The target is a thiamine-binding protein domain-containing protein from Archaea, with the sequence: MVVVVELSVVPLGLGPSVSRLIAEGIKELERRGVKYQLTPMSTVYEASSVEEAFEAAKAVHEAIFKAGAVRLVTTVKVDDRRDVERKRMEEKVEAVRKILGES

The starting binder is a nanobody, numbered sequentially along its chain: QVQLVESGGGLAKPGGSLRLSCVATGTTKPPLIMGWYRQAPGKDRELVAEIFRRGLIIYADSVKGRFTISRDDAKNAVYLQMSDLKSEDTAVYYCNIESRRGPRSSGEYDEYWGQGTRVTVSS

Folding the sequences together gives this model.
């Protein structure tokens, strides 16, 4: 039912404070109604298709350039599972927790 | 139509506090993003703070630790609690909201601005 994406956008060639640029990319996800979760190293989000997954990543990438970035390194990791029913972000985390035997 | 009404501006002394309020009318759903921008004489308008419907908050570096943004979706309102005010905080403060236009995946939105409320910080 969903494709899970891990997106990392690293602005280069600017000073130490780039959080404002990243925030502009997150605004794009909010505008598109994308379900996302921030992590210290990346943004994880859901898409209903591979096309939407990459379109959202492109939109974030472009939004960060629009906000004043001069060079970006963008990594997109897509988990597109078609051998079983698709799992949401929360379900992937819960599955690992069950394997680890935790409560 | 969508209207934004700001209040709470005025005169403060350095180190003082003010609370800005902005209420949006004419919308059927809580805005996606609500926020405050400011414009000092002779300068460009700059972001002060934004709060997303899901709770993400962004502050300008110059106000972190001194200003607090919050929202009340039942009232379609956004607030800016300003503490430890400095002379460089003197500006007209504008309320801004973004609302989704069309399908979620389109990324399209409408943007609305308030008329501004003046904040003056002087000794």
């Amino acid at each position: 039912m969903v494709v899970v994406v891990e997106l990392s956008v690293v602005p280069l060639g600017l000073g130490p404070s780039v959080s404002r640029l990243i925030a502009e990319g997150i605004k794009e996800l909010e505008r598109r109604g994308v379900k996302y979760q921030l992590t210290p190293m990346s943004t994880v989000y859901e898409a209903s298709s591979v096309e939407e997954a990459f379109e959202a990543a492109k939109a974030v990438h472009e939004a960060i350039f629009k906000a004043g970035a001069v060079r970006l390194v963008t990594t997109v990791k897509v988990d597109d599972r078609r051998d079983v029913e698709r799992k949401r972000m929360e379900e992937k985390v819960e599955a690992v927790r069950k394997i680890l035997g935790e409560s | 139509q969508v209207q934004l009404v700001e209040s709470g501006g005025g005169l403060a002394k350095p180190g003082g506090s003010l609370r800005l309020s902005c209420v949006a009318t004419g919308t059927t759903k809580p805005p996606l993003i609500m926020g405050w921008y400011r414009q000092a004489p002779g300068k460009d308008r700059e972001l002060v703070a934004e709060i997303f419907r899901r709770g993400l908050i962004i502050y300008a570096d110059s106000v972190k630790g001194r200003f607090t943004i919050s929202r009340d979706d039942a009232k379609n309102a956004v607030y800016l609690q300003m503490s430890d005010l400095k002379s460089e905080d003197t500006a007209v403060y504008y309320c801004n909201i973004e609302s989704r236009r069309g399908p979620r995946s389109s990324g399209e939105y409408d943007e609305y601005w308030g008329q501004g409320t003046r904040v003056t910080v002087s000794s």

All structures and binding effects described here are inferred by computation rather than observed in experiments.

The first variant carries I33P in CDR1, where the binder's isoleucine rests against the target's helical K27. Predicted binding goes down, and the starting design remains the incumbent. The variant cannot be placed reliably on the target. Proline probably offers the lysine less nonpolar surface, and it may also distort the binder's backbone.

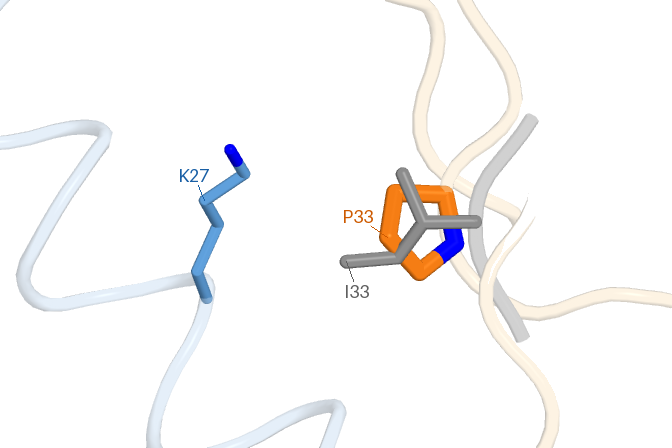
Binder mutation I33P beside target K27, with the old side chain in gray, the new one in orange and the target in blue. Throughout, dashed lines are the polar contacts of just the one model drawn; the description keeps to bonds found in a majority of the models.

R54F in CDR2 is paired with R100Q in CDR3. Both arginines are peripheral: R54 grazes target E30, V34, K35 and Y36, and R100 grazes target E30, R31 and G33. After these mutations, the binder is predicted to lose affinity relative to the incumbent. No dependable binding geometry emerges, and the loss cannot be assigned to either mutation.

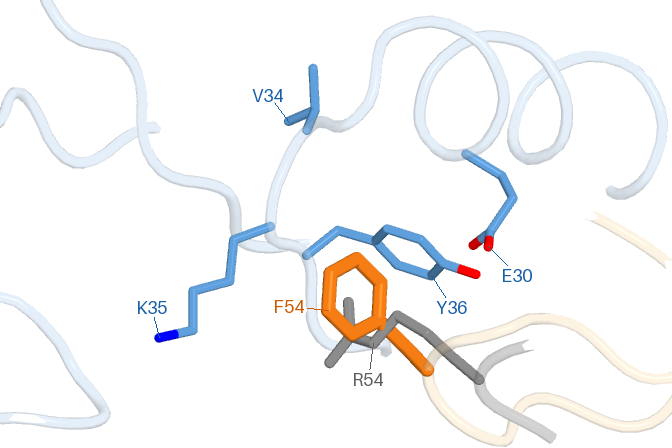
R54F near target E30, V34, K35 and Y36.

E50D and E98Y alter two binder glutamates. E50 in CDR2 forms a salt bridge with target K27 while lying near the like-charged target E24, and E98 in CDR3 bridges to target K27 and R31. Owing to the pair, the modelled complex weakens. Its arrangement is uncertain, but a shorter acid at one position and a neutral ring at the other could each disturb the charge pairing.

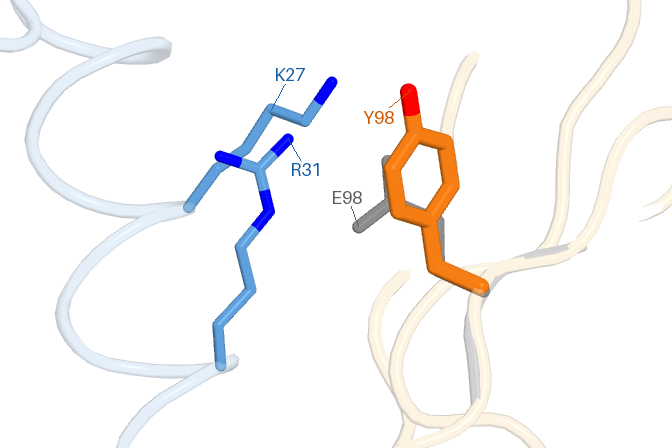
E98Y with target K27 and R31, the variant superimposed on the earlier design's pose.

F52Y is combined with R100W. The binder's F52, in CDR2, lies against target K27 and E30, whereas R100 only brushes the target. Computed binding falls, and the variant has no well-defined placement. The added hydroxyl may be hard to accommodate against the helix, or the tryptophan may be too bulky, but their effects are not separated.

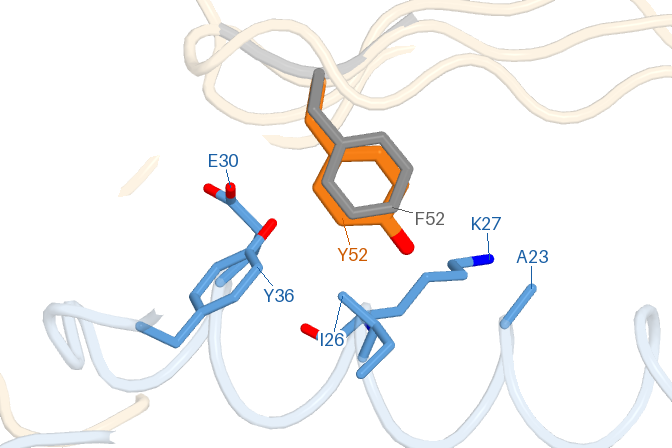
F52Y among target A23, I26, K27, E30 and Y36, the variant overlaid on the earlier design's pose.

F52P alone replaces the same ring over target K27 and E30. The binder is expected to show lower affinity than the incumbent. Its new contacts cannot be established, though proline plausibly both strains CDR2 and uncovers the aliphatic parts of those two target side chains.

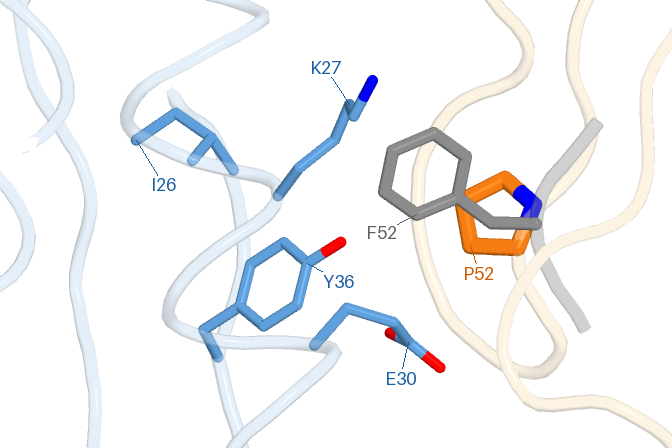
F52P with target I26, K27, E30 and Y36.

S105G removes the side chain of a CDR3 serine whose backbone hydrogen-bonds to target R32. The predicted complex strengthens, and this variant becomes the incumbent. G105 keeps that bond and adds one between its own backbone and that of R32, while binder L56 gains contact with target L38. Glycine's flexibility may let the loop settle more closely against the end of the target helix.

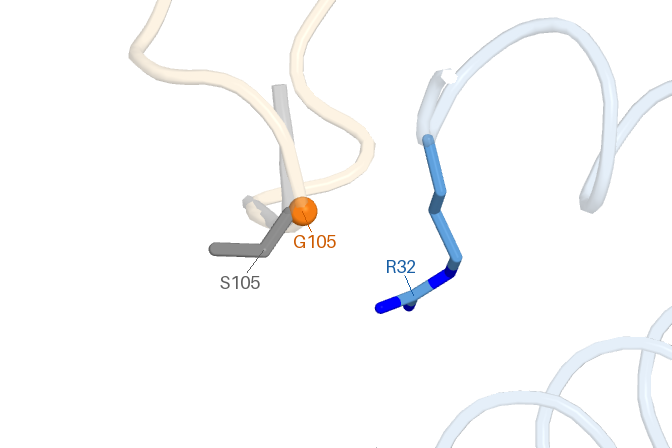
S105G beside target R32.

G105N and G107A replace two CDR3 glycines, the first bonded to target R32 and the second lightly touching target R31 and R32. Predicted binding goes down. N105 retains the backbone bonds and adds a hydrogen bond to target E52, and A107 skims target E28 and R32, but binder R104 no longer rests on target G33. The added side chains may shift the loop at a cost that the extra bond does not repay.

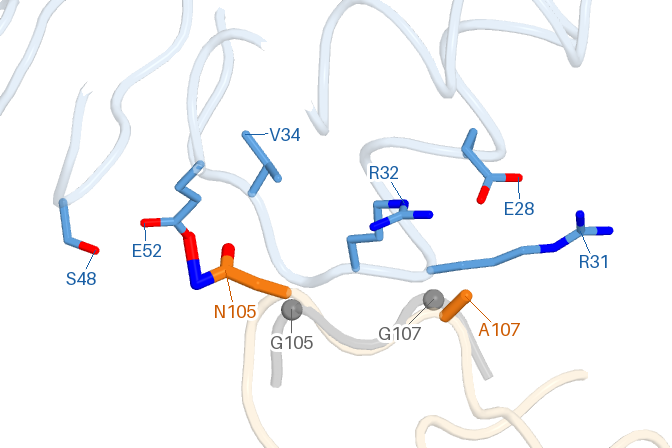
G105N and G107A with target E28, R31, R32, V34, S48 and E52.

F52E puts an acid in place of the binder ring that now covers target I26, K27 and E30. After this mutation, the binder shows a large predicted loss of affinity, with no trustworthy bound geometry. A carboxylate probably suits neither the nonpolar I26 nor the acidic E30, despite the lysine nearby.

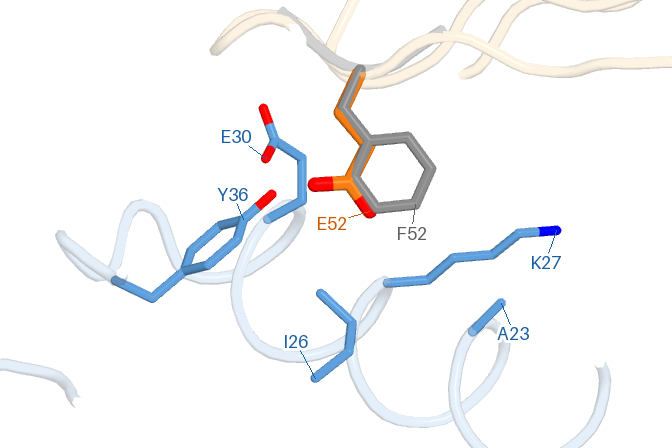
F52E among target A23, I26, K27, E30 and Y36, the variant set onto the earlier design's pose.

R104A and G107T both fall in CDR3. R104 lies against target G33 and hydrogen-bonds to its backbone, while G107 sits at the fringe of target R31 and R32. Owing to these mutations, the modelled complex weakens greatly and lacks a reliable arrangement. Alanine cannot supply the arginine's hydrogen bond, and a branched threonine may constrain the loop, so either could be responsible.

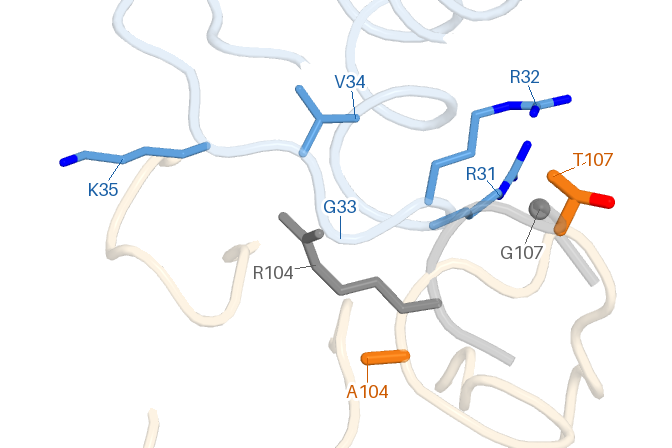
R104A and G107T with target R31, R32, G33, V34 and K35, the variant superimposed on the earlier design's pose.

L56R changes a CDR2 leucine that sits against target I26 and L38. Computed binding declines. The arginine keeps the contact with L38 but loses I26, which suggests that this nonpolar patch is better covered by a compact hydrocarbon than by a long, charged side chain.

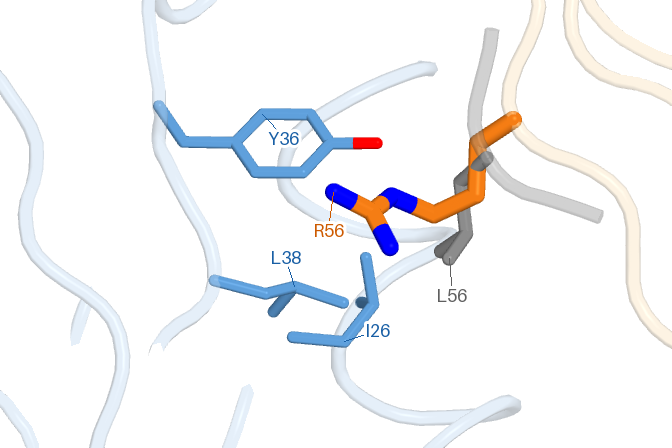
L56R near target I26, Y36 and L38.

Y109Q replaces the CDR3 tyrosine that lies along target R31. The binder is predicted to have less affinity than the incumbent. Glutamine still touches R31, and binder R54 gains a salt bridge with target E30, but L56 leaves target L38 and R104 loses its hydrogen bond to target G33. The broad ring may help to hold the whole binder in register.

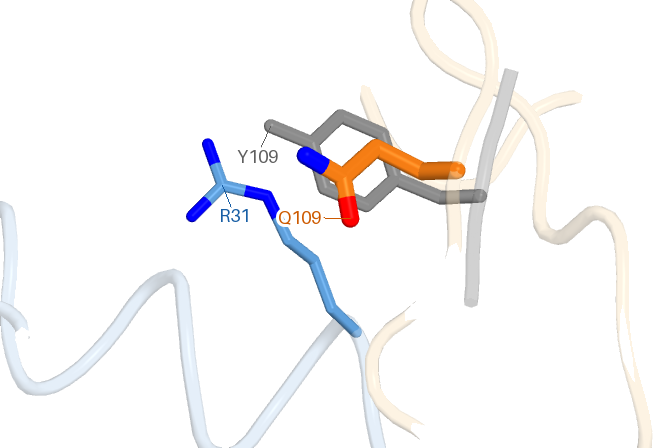
Y109Q beside target R31.

Y109D exchanges the same tyrosine on target R31 for a short acid. The computed complex weakens. Despite its complementary charge, aspartate makes no lasting target contact. Binder I33 gains contact with R31 and R54 pairs with target E30, but F52 and L56 lose target I26 and L38, respectively. Reach and surface area seem to matter more here than charge.

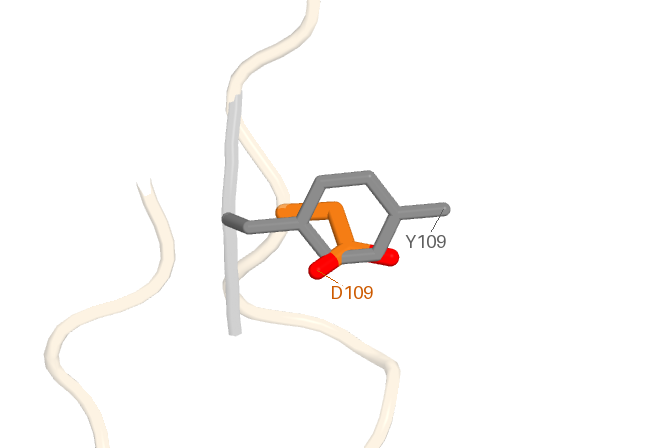
Y109D, with the earlier binder laid onto the new pose and no target residue near enough to draw.

E50D is next combined with G107E, shortening the acid paired with target K27 and replacing the glycine that borders target R31 and R32. Predicted binding drops sharply, and no contacts can be assigned with confidence. Both variants containing E50D fare poorly, consistent with a need for glutamate's reach, but each carries a second mutation that could explain the result.

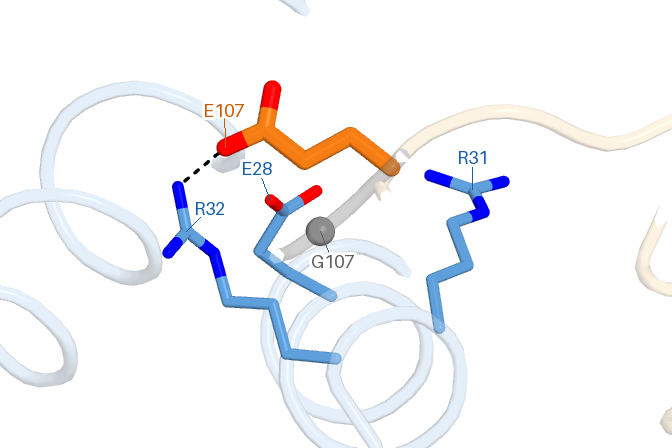
G107E near target E28, R31 and R32.

I58V trims a CDR2 residue resting on target A23, and the accompanying S99V changes a CDR3 residue with no persistent target contact. After these mutations, the binder shows a predicted gain in affinity, and both are carried forward. V58 only grazes A23 and V99 still has no stable partner on the target, while binder R104 gains a salt bridge with target E52. Contacts at the mutated sites do not explain the gain, which may come indirectly from the shape of CDR3.

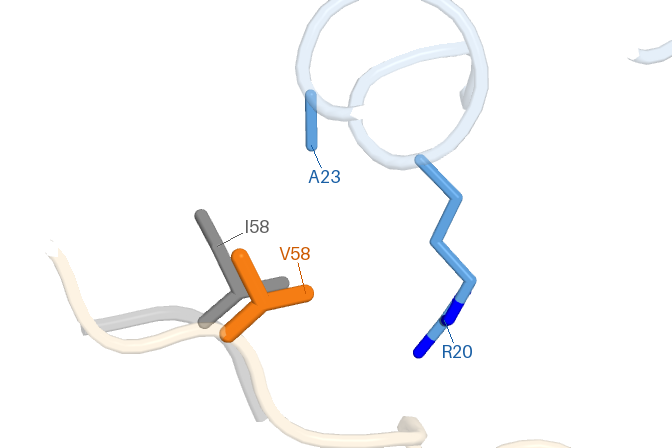
I58V with target R20 and A23.

Y109T places a small, branched residue where the tyrosine meets target R31. The modelled complex weakens relative to the new incumbent. Threonine maintains contact with R31, but binder I33 parts from target E30 and R54 from target K35. As with glutamine and aspartate, contacts are lost elsewhere, again suggesting that the ring helps to orient the binder.

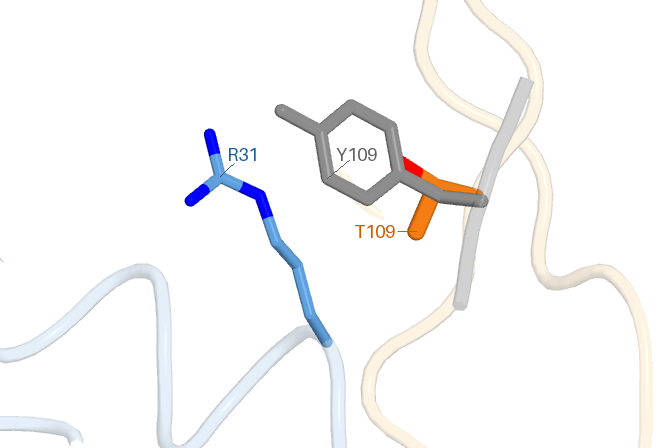
Y109T beside target R31.

R54Q alters a CDR2 arginine that, in the incumbent, lies against target E30, K35 and Y36 and hydrogen-bonds to E30 through its own backbone. Predicted binding goes up substantially, and the variant becomes the incumbent. Q54 preserves that bond and the packing against E30 and Y36, and adds hydrogen bonds to the backbone of target V34 and Y36, although binder I33 loses contact with E30. An amide can both donate and accept hydrogen bonds, which probably suits this exposed backbone, and removing a positive charge beside K35 may also help.

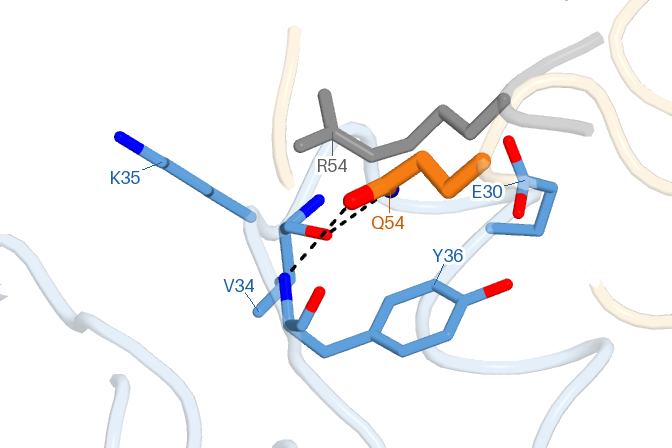
R54Q among target E30, V34, K35 and Y36.

Q54F substitutes an aromatic ring for the amide bonded to target V34 and Y36. The binder is expected to lose a great deal of affinity, so glutamine is retained. F54 keeps the backbone bond to target E30 and touches Y36, and binder I33 regains E30, but both side-chain hydrogen bonds disappear. Since phenylalanine is also neutral, glutamine's advantage likely lies in those bonds more than in the absence of charge.

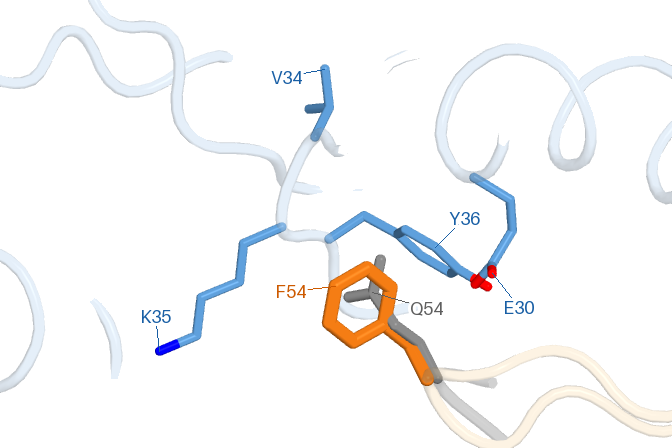
Q54F among target E30, V34, K35 and Y36.

The best design overall carries R54Q, I58V, S99V and S105G. It has a confidently modelled interface and is predicted to bind far better than the starting design.

Its sequence is: QVQLVESGGGLAKPGGSLRLSCVATGTTKPPLIMGWYRQAPGKDRELVAEIFRQGLIVYADSVKGRFTISRDDAKNAVYLQMSDLKSEDTAVYYCNIEVRRGPRGSGEYDEYWGQGTRVTVSS

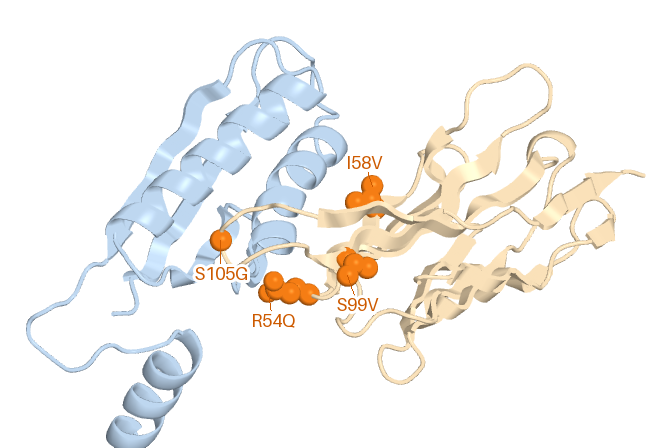
The whole final complex, with the target in pale blue, the binder in pale orange and the side chains that differ from the start as orange spheres.

The predictions favor a binder that covers the target helix from R20 to R32 with nonpolar side chains and meets its basic residues with acids. Binder F52 lies over target I26, K27 and E30, and binder L56 over target A23, I26 and L38, supported by the binder's L32, I33 and L47. Glutamates at binder positions 50 and 98 pair with target K27 and R31, respectively, and tyrosine at 109 ranks above every smaller replacement tried.

Around the end of the helix, the predictions favor hydrogen bonds to the target backbone. Glutamine at binder position 54 reaches target V34 and Y36, glycine at 105 meets target R32, and arginine at 104 bonds to target G33 while pairing with target E52. Valines at binder positions 58 and 99 are supported only as a pair. The binder changes predicted to be worth avoiding are proline at 33 or 52, an acid at 52, arginine at 56 and phenylalanine at 54. Shortening E50 or adding a side chain at G107 also appears unfavorable, although that evidence comes only from combined mutations.